User: Here is the target, a DoxX family membrane protein from Actinomycetes: MNLTHAPLRAATGAFILNSGLTKLGADETTAQQLHGFASTAYPQFKDIEAGRFVKMVGIGEVALGTALLTPKVPSAIVGTALAGFGVGLLGLYARVPGLRQPGSIRPTEDGVPIAKDVWLVGAGATLGLQGFLNGTKRAARRTARKVGSAAETAHDALPF

And here is the starting design, a 73-residue minibinder: LKEFLRRDARMLRRMLSEDGSDRVIIAKFAVPFADFVLTILEYDDDDDDEETEELRREVEELRRMAEEILRRA

Predicted structure:
Amino acid sequence: MNLTHAPLRAATGAFILNSGLTKLGADETTAQQLHGFASTAYPQFKDIEAGRFVKMVGIGEVALGTALLTPKVPSAIVGTALAGFGVGLLGLYARVPGLRQPGSIRPTEDGVPIAKDVWLVGAGATLGLQGFLNGTKRAARRTARKVGSAAETAHDALPF
Amino acid sequence: LKEFLRRDARMLRRMLSEDGSDRVIIAKFAVPFADFVLTILEYDDDDDDEETEELRREVEELRRMAEEILRRA
């Protein structure tokens, strides 16, 4: 894991993991609220029972949070997944009435938690994508294919 | 941390086993979930510990179950 990404991955990973675990334990009332919220923004979710919907979201969040907290997983992979999650939250923030003040992008009291999540996820996704670009270039140069002659070339090259 | 992913895979397998009109929707979610977990495990240190192998096996079975449901739909 890139050391410059470690603090952000730790913070976003712990936050998302806890959020996912909370959703997996949510009671029916909480599940109906969350499902109604999501179905308002994304009507295709109306076909899914609220309890199952919230469990699916919780499962996805646990998986993402676990990956963010796993140092071996490249920031590029988790950053891409985090960006997709952030786009979904941004769509929710934009489409659900009552999360924004009238005529503004500023959050209402109900919208503040979602707005905070969007900013945090966006920052994590940016750093993850940056790590992808840097790590992929370094990994590609160090890949056995670039050094495919390494076992032979090192043997041949060095009496001098 | 892998323990949480294994619990997730087991929960999805249980949800796919239940009769319901939303089995297809859950299967559509389960395939990318399984692929994501398998990708995570591919980048692990290739540890052959029991936890990693159990998770891999359960996620592969989950993927197989989900694909079968989608094939029939």

Where do they meet?

Reply: On a mostly helical, hydrophobic face of the target. The binder's first helix lies over target Leu17, Leu21, Ile59 and Val62, while its second runs from target Ile48 past Met56 and Ala63 to Ile77. At one end, binder Glu18 and Asp22 form salt bridges with target Arg52. All structures and binding outcomes here are computed, with nothing measured.

User: What happens if binder Met15 goes to Leu, Phe29 to Gly and Phe36 to Tyr?

Reply: Together they are predicted to be very harmful. In the parent, meaning the best design so far, Met15 touches target Arg52 and Lys55, Phe29 covers Met56 and Ile59, and Phe36 rests on Ala63, Ala67 and Ala81. The candidate cannot be placed reliably. Removing one ring and adding a hydroxyl to another may spoil hydrophobic packing, but no substitution is isolated.

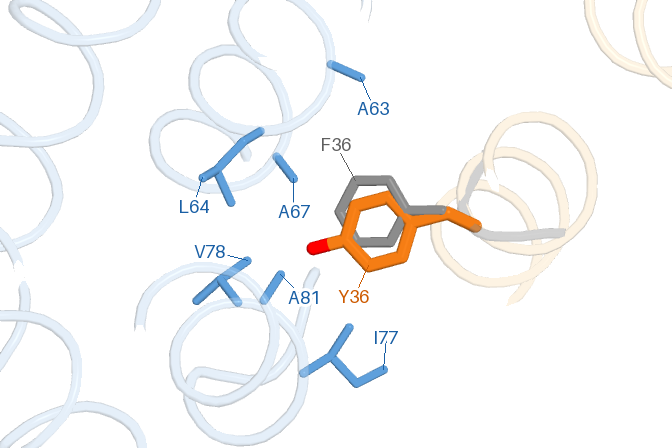
Phe36 to Tyr, overlaid on the parent's pose near target Ala63, Ala67 and Ala81, with the old side chain gray, the new orange and target residues blue. Throughout, dashed lines are the polar contacts of just the one model drawn; only those that persist from model to model count as bonds in the text.

User: What about Met15 to Gln alone?

Reply: That is expected to reduce affinity. Methionine lies against target Arg52 and Lys55, whose charged tips sit on long hydrocarbon stems. Polar glutamine may suit those stems less well, though its own contacts are too uncertain to describe.

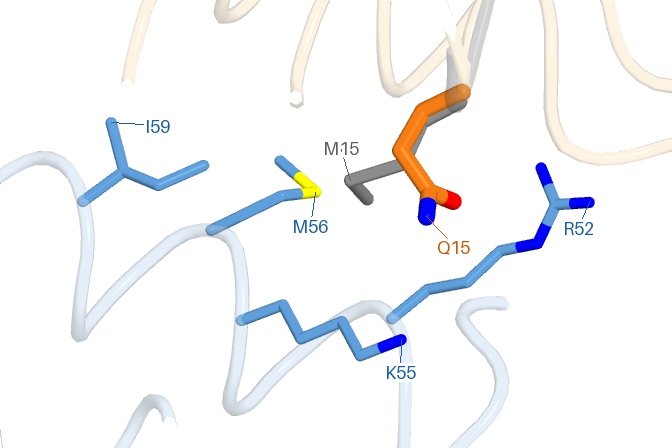
Met15 to Gln beside target Arg52, Lys55, Met56 and Ile59.

User: And Asp44 to Ala?

Reply: It is predicted to be harmful. This binder loop residue only grazes target Lys72, and the alanine candidate has no dependable placement. Losing a negative charge near lysine might matter, but such a faint contact explains little.

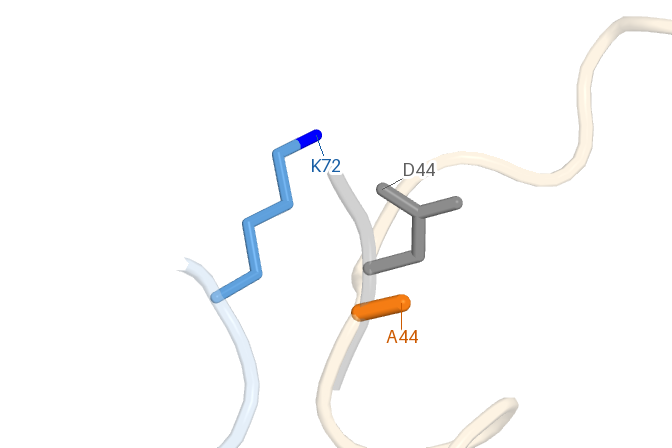
Asp44 to Ala near target Lys72.

User: How does Gly20 to Pro fare?

Reply: It is expected to enhance affinity greatly, and this candidate becomes the parent. Neither residue keeps contact with the target. Elsewhere, binder Phe29 gains target Gly60 and binder Tyr43 gains target Val73, while binder Asp22 loses its packing against Arg52 but keeps the salt bridge. Proline restricts a backbone that glycine leaves flexible, so it may steady the loop between the two contacting helices.

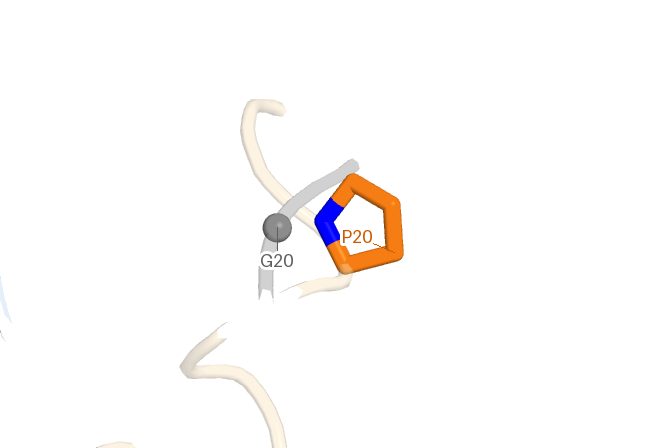
Gly20 to Pro, with the old binder overlaid on the new pose and no target residue near enough to draw.

User: What does Lys28 to Glu do?

Reply: A large drop in affinity is expected. Lys28, on the binder's second helix, has no lasting target contact, and the glutamate candidate's position is uncertain. Reversing the charge could disturb the binder's fold or its longer-range electrostatics; the contacts offer no answer.

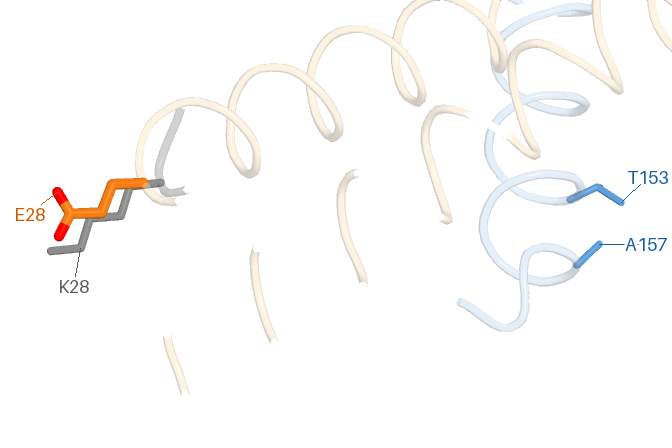
Lys28 to Glu with target Thr153 and Ala157.

User: And Asp22 to Pro?

Reply: This is predicted to be very harmful. From the binder's loop, Asp22 touches target Ile48 and pairs with Arg52. No trustworthy arrangement emerges with proline, which cannot make that salt bridge and may also bend the loop unfavorably.

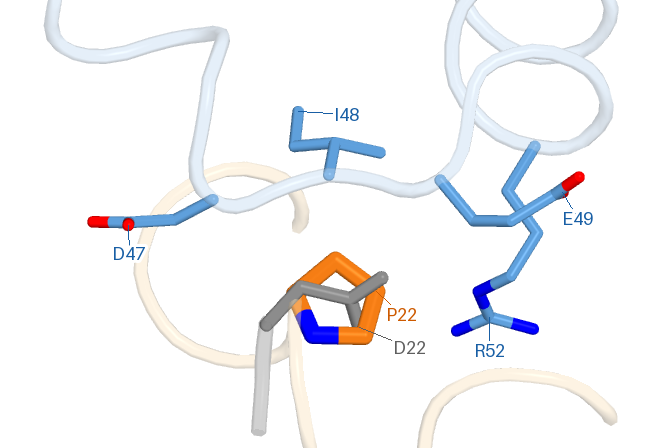
Asp22 to Pro, overlaid on the parent's pose near target Ile48, Glu49 and Arg52.

User: What if binder Phe4 goes to Tyr, Thr39 to Val and Asp47 to Pro?

Reply: The combination is predicted to be helpful, and all three pass into the new parent. Tyr4 keeps the ring's contacts with target Leu17, Leu21 and Val62. Val39 meets target Ile77 as threonine does, with a methyl replacing the hydroxyl, plausibly a better match for that nonpolar neighbor. Binder position 47, in a loop, has no regular partner either way. Target Arg52 regains packing with binder Asp22 and loses its salt bridge to Glu18. The credit cannot be divided among the substitutions.

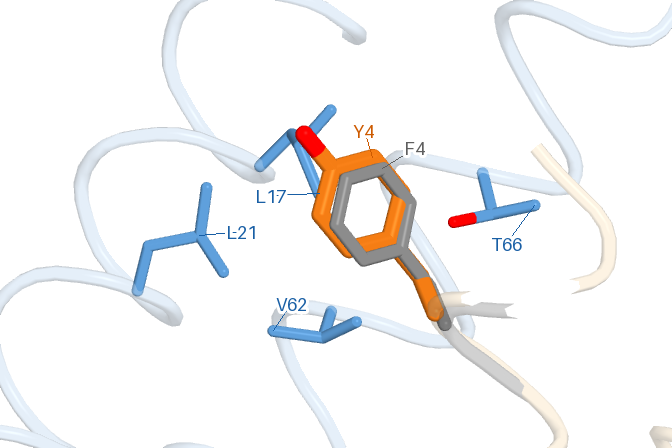
Phe4 to Tyr among target Leu17, Leu21, Val62 and Thr66.

User: How about Ile25 to Trp, Val39 to Lys and Tyr43 to Trp?

Reply: These are expected to reduce affinity sharply. Along the parent's second helix, Ile25 meets target Asp47 and Ile48, Val39 meets Ile77, and Tyr43 covers Val73, Pro74 and Ile77. The candidate's contacts are unresolved. Bulky tryptophans may crowd the interface, and lysine brings charge to a hydrophobic patch, but any of them could be responsible.

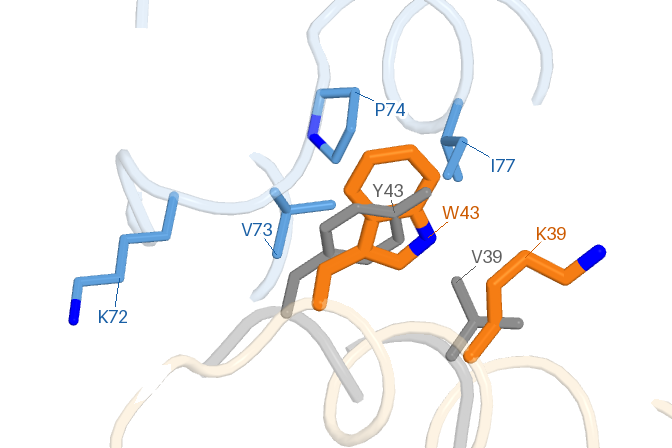
Tyr43 to Trp and Val39 to Lys, overlaid on the parent's pose near target Val73, Pro74 and Ile77.

User: And Ile25 to Pro?

Reply: It is expected to enhance affinity and is carried forward in the parent. Pro25 keeps target Ile48 and gives up target Asp47, so added contact does not account for the gain. The position lies near the start of the second helix, where proline is often well tolerated and may help set the backbone.

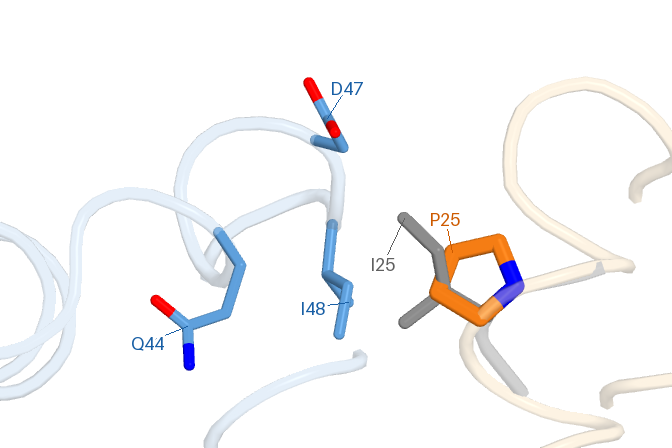
Ile25 to Pro beside target Gln44, Asp47 and Ile48.

User: What comes of Tyr43 to Ile?

Reply: The substitution is predicted to be harmful. Tyrosine spans target Val73, Pro74 and Ile77, whereas isoleucine reaches Lys72 and Pro74. Binder Val39 also loses Ile77, and Phe36 loses target Leu64. Gains elsewhere, including a hydrogen bond from binder Asp8 to the target Ala63 backbone, apparently fail to compensate. Tyrosine's flat ring may fit this patch better.

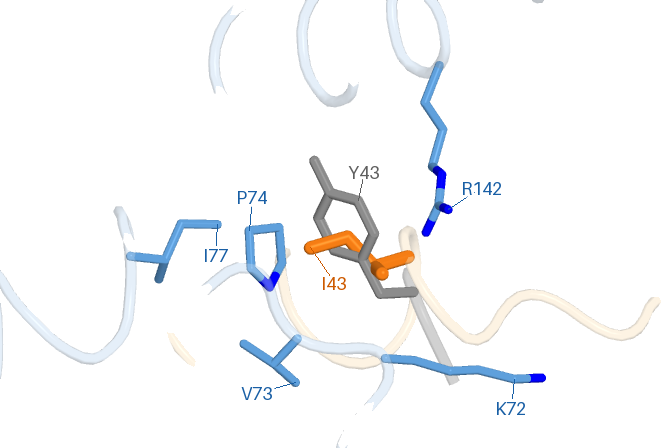
Tyr43 to Ile with target Lys72, Val73, Pro74 and Ile77.

User: And Phe33 to Met?

Reply: That is predicted to be harmless but no improvement, so the parent stays. Methionine retains target Ile59 and Ala63 and picks up Gly60, which binder Phe29 loses. A flexible hydrophobic chain seems able to stand in for this ring.

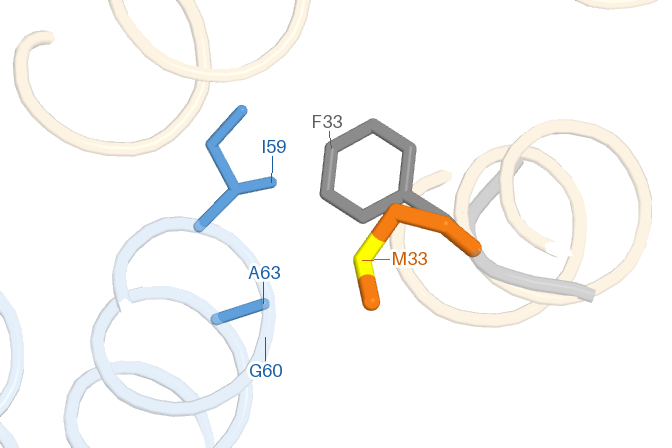
Phe33 to Met against target Ile59, Gly60 and Ala63.

User: What about Phe29 to Leu?

Reply: Affinity is expected to fall steeply. Phenylalanine covers target Met56, Ile59 and Gly60; leucine holds Met56, loses the others and touches target Leu158. Farther along, binder Ile40 and Asp44 lose target Val73 and Thr70, respectively. Hydrophobicity alone seems insufficient: a broad ring probably fills the space over Gly60, which has no side chain.

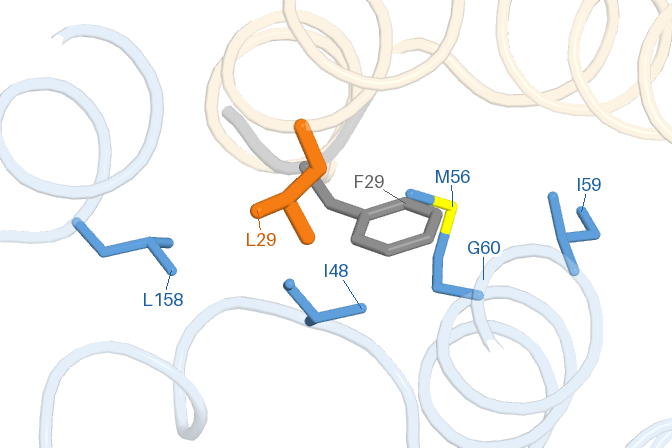
Phe29 to Leu with target Met56, Ile59, Gly60 and Leu158.

User: Suppose Asp8 goes to Met, Asp22 to Gln and Phe36 to Val?

Reply: That set is predicted to be very harmful. Met8 keeps target Ile59 and Val62 and adds Leu24. Gln22, however, trades aspartate's packing, its Arg52 salt bridge and its hydrogen bond to the target Glu49 backbone for a bond to the target Asp47 backbone. Val36 only brushes target Ala63, where phenylalanine also covers Leu64, Ala67 and Ala81. Both losses are plausible causes, though their effects cannot be separated.

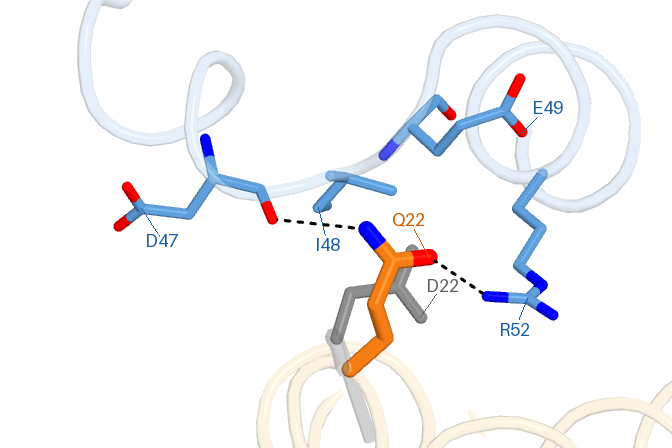
Asp22 to Gln near target Asp47, Ile48, Glu49 and Arg52.

User: How does Tyr4 to His compare?

Reply: Expected affinity is about level, and the parent keeps tyrosine. Histidine touches the same target Leu17, Leu21 and Val62, although binder Met11 loses Ile59. Phenylalanine, tyrosine and histidine all reach this patch, suggesting that it accepts rings of differing polarity.

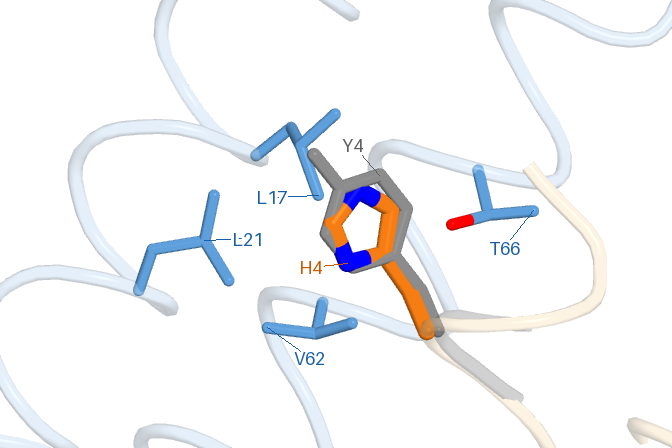
Tyr4 to His among target Leu17, Leu21, Val62 and Thr66.

User: And Asp8 to Pro?

Reply: It is predicted to be harmless, without displacing the parent. Both residues lie against target Ile59 and Val62, so the charge appears dispensable. Binder Tyr4 loses Val62 and Met11 loses Ile59, while binder Arg7 gains target Leu24 and Glu18 pairs with Arg52. Proline often strains a helix, but here the gains and costs may cancel.

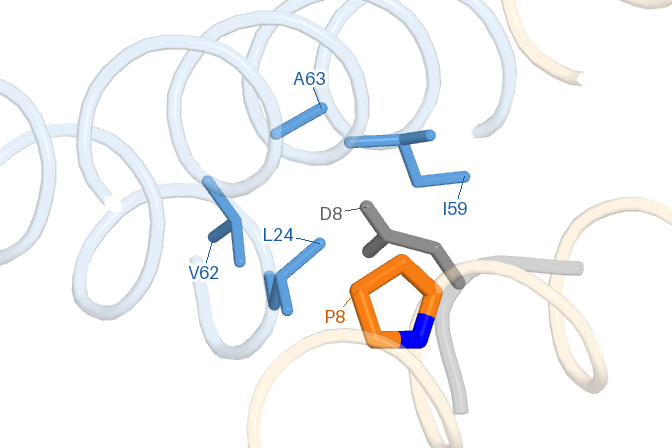
Asp8 to Pro beside target Leu24, Ile59, Val62 and Ala63.

User: What does Asp19 to Glu do?

Reply: Essentially no change in affinity is expected, so the parent stands. In the binder's loop, Asp19 touches target Arg52 and hydrogen bonds to it through its own backbone. The longer glutamate makes no persistent contact, and binder Met11 loses target Lys55. Those contacts may therefore contribute little.

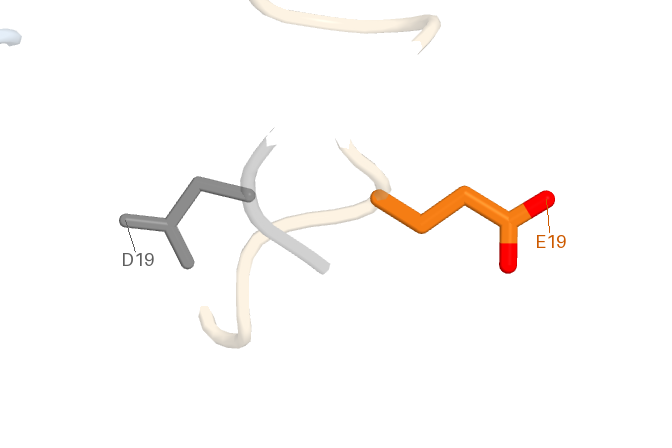
Asp19 to Glu, with the old binder overlaid on the new pose and no target residue near enough to draw.

User: And Phe36 to Ala, Glu42 to Ala and Ile69 to Thr?

Reply: Together they are expected to reduce affinity. Ala36 loses the ring's hold on target Ala63, Leu64, Ala67 and Ala81, although binder Glu18 regains its Arg52 salt bridge. Binder positions 42 and 69, on the second and third helices, engage the target neither before nor after. The missing ring is the visible suspect, but the other substitutions could affect the fold.

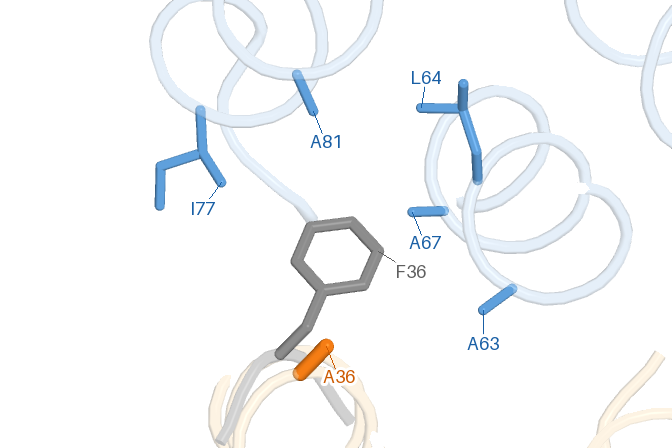
Phe36 to Ala facing target Ala63, Leu64, Ala67 and Ala81.

User: Which design comes out best overall?

Reply: The one carrying Phe4 to Tyr, Gly20 to Pro, Ile25 to Pro, Thr39 to Val and Asp47 to Pro. It is predicted to bind far better than the starting design, with a confidently modelled interface.

Its sequence is: LKEYLRRDARMLRRMLSEDPSDRVPIAKFAVPFADFVLVILEYDDDPDDEETEELRREVEELRRMAEEILRRA

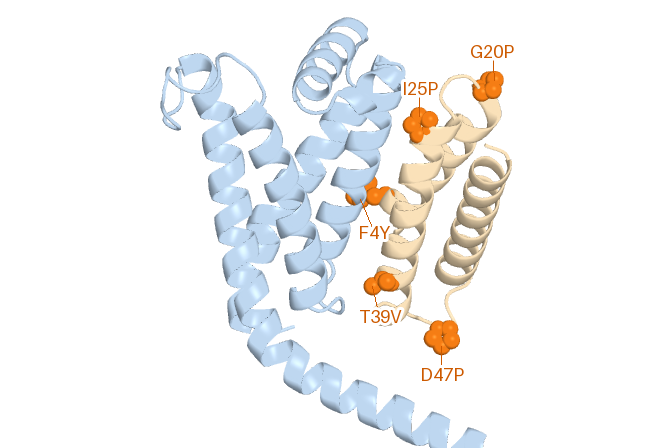
The whole final complex, with the target pale blue, the binder pale orange and side chains that differ from the start as orange spheres.

User: So what does this target want from a binder?

Reply: The predictions favor two largely hydrophobic helical faces joined by a restrained loop. On the binder's second helix, they prefer phenylalanine at 29 over target Met56, Ile59 and Gly60, and tyrosine at 43 over Val73, Pro74 and Ile77. Phenylalanine at 36 and valine at 39 also look suitable, though that evidence comes from combined substitutions. Position 33 accepts phenylalanine or methionine.

On the first helix, position 4 takes several rings and position 8 takes aspartate or proline, while 15 prefers methionine to glutamine. Around the loop, the predictions favor Asp22 paired with target Arg52, and prolines at 20 and 25, probably for their backbone shape.

They argue against proline at 22 and against replacing the rings at 29 or 43 with smaller branched chains. They also disfavor Lys28 to Glu and Asp44 to Ala, so a binder residue with little visible contact is not necessarily free to change.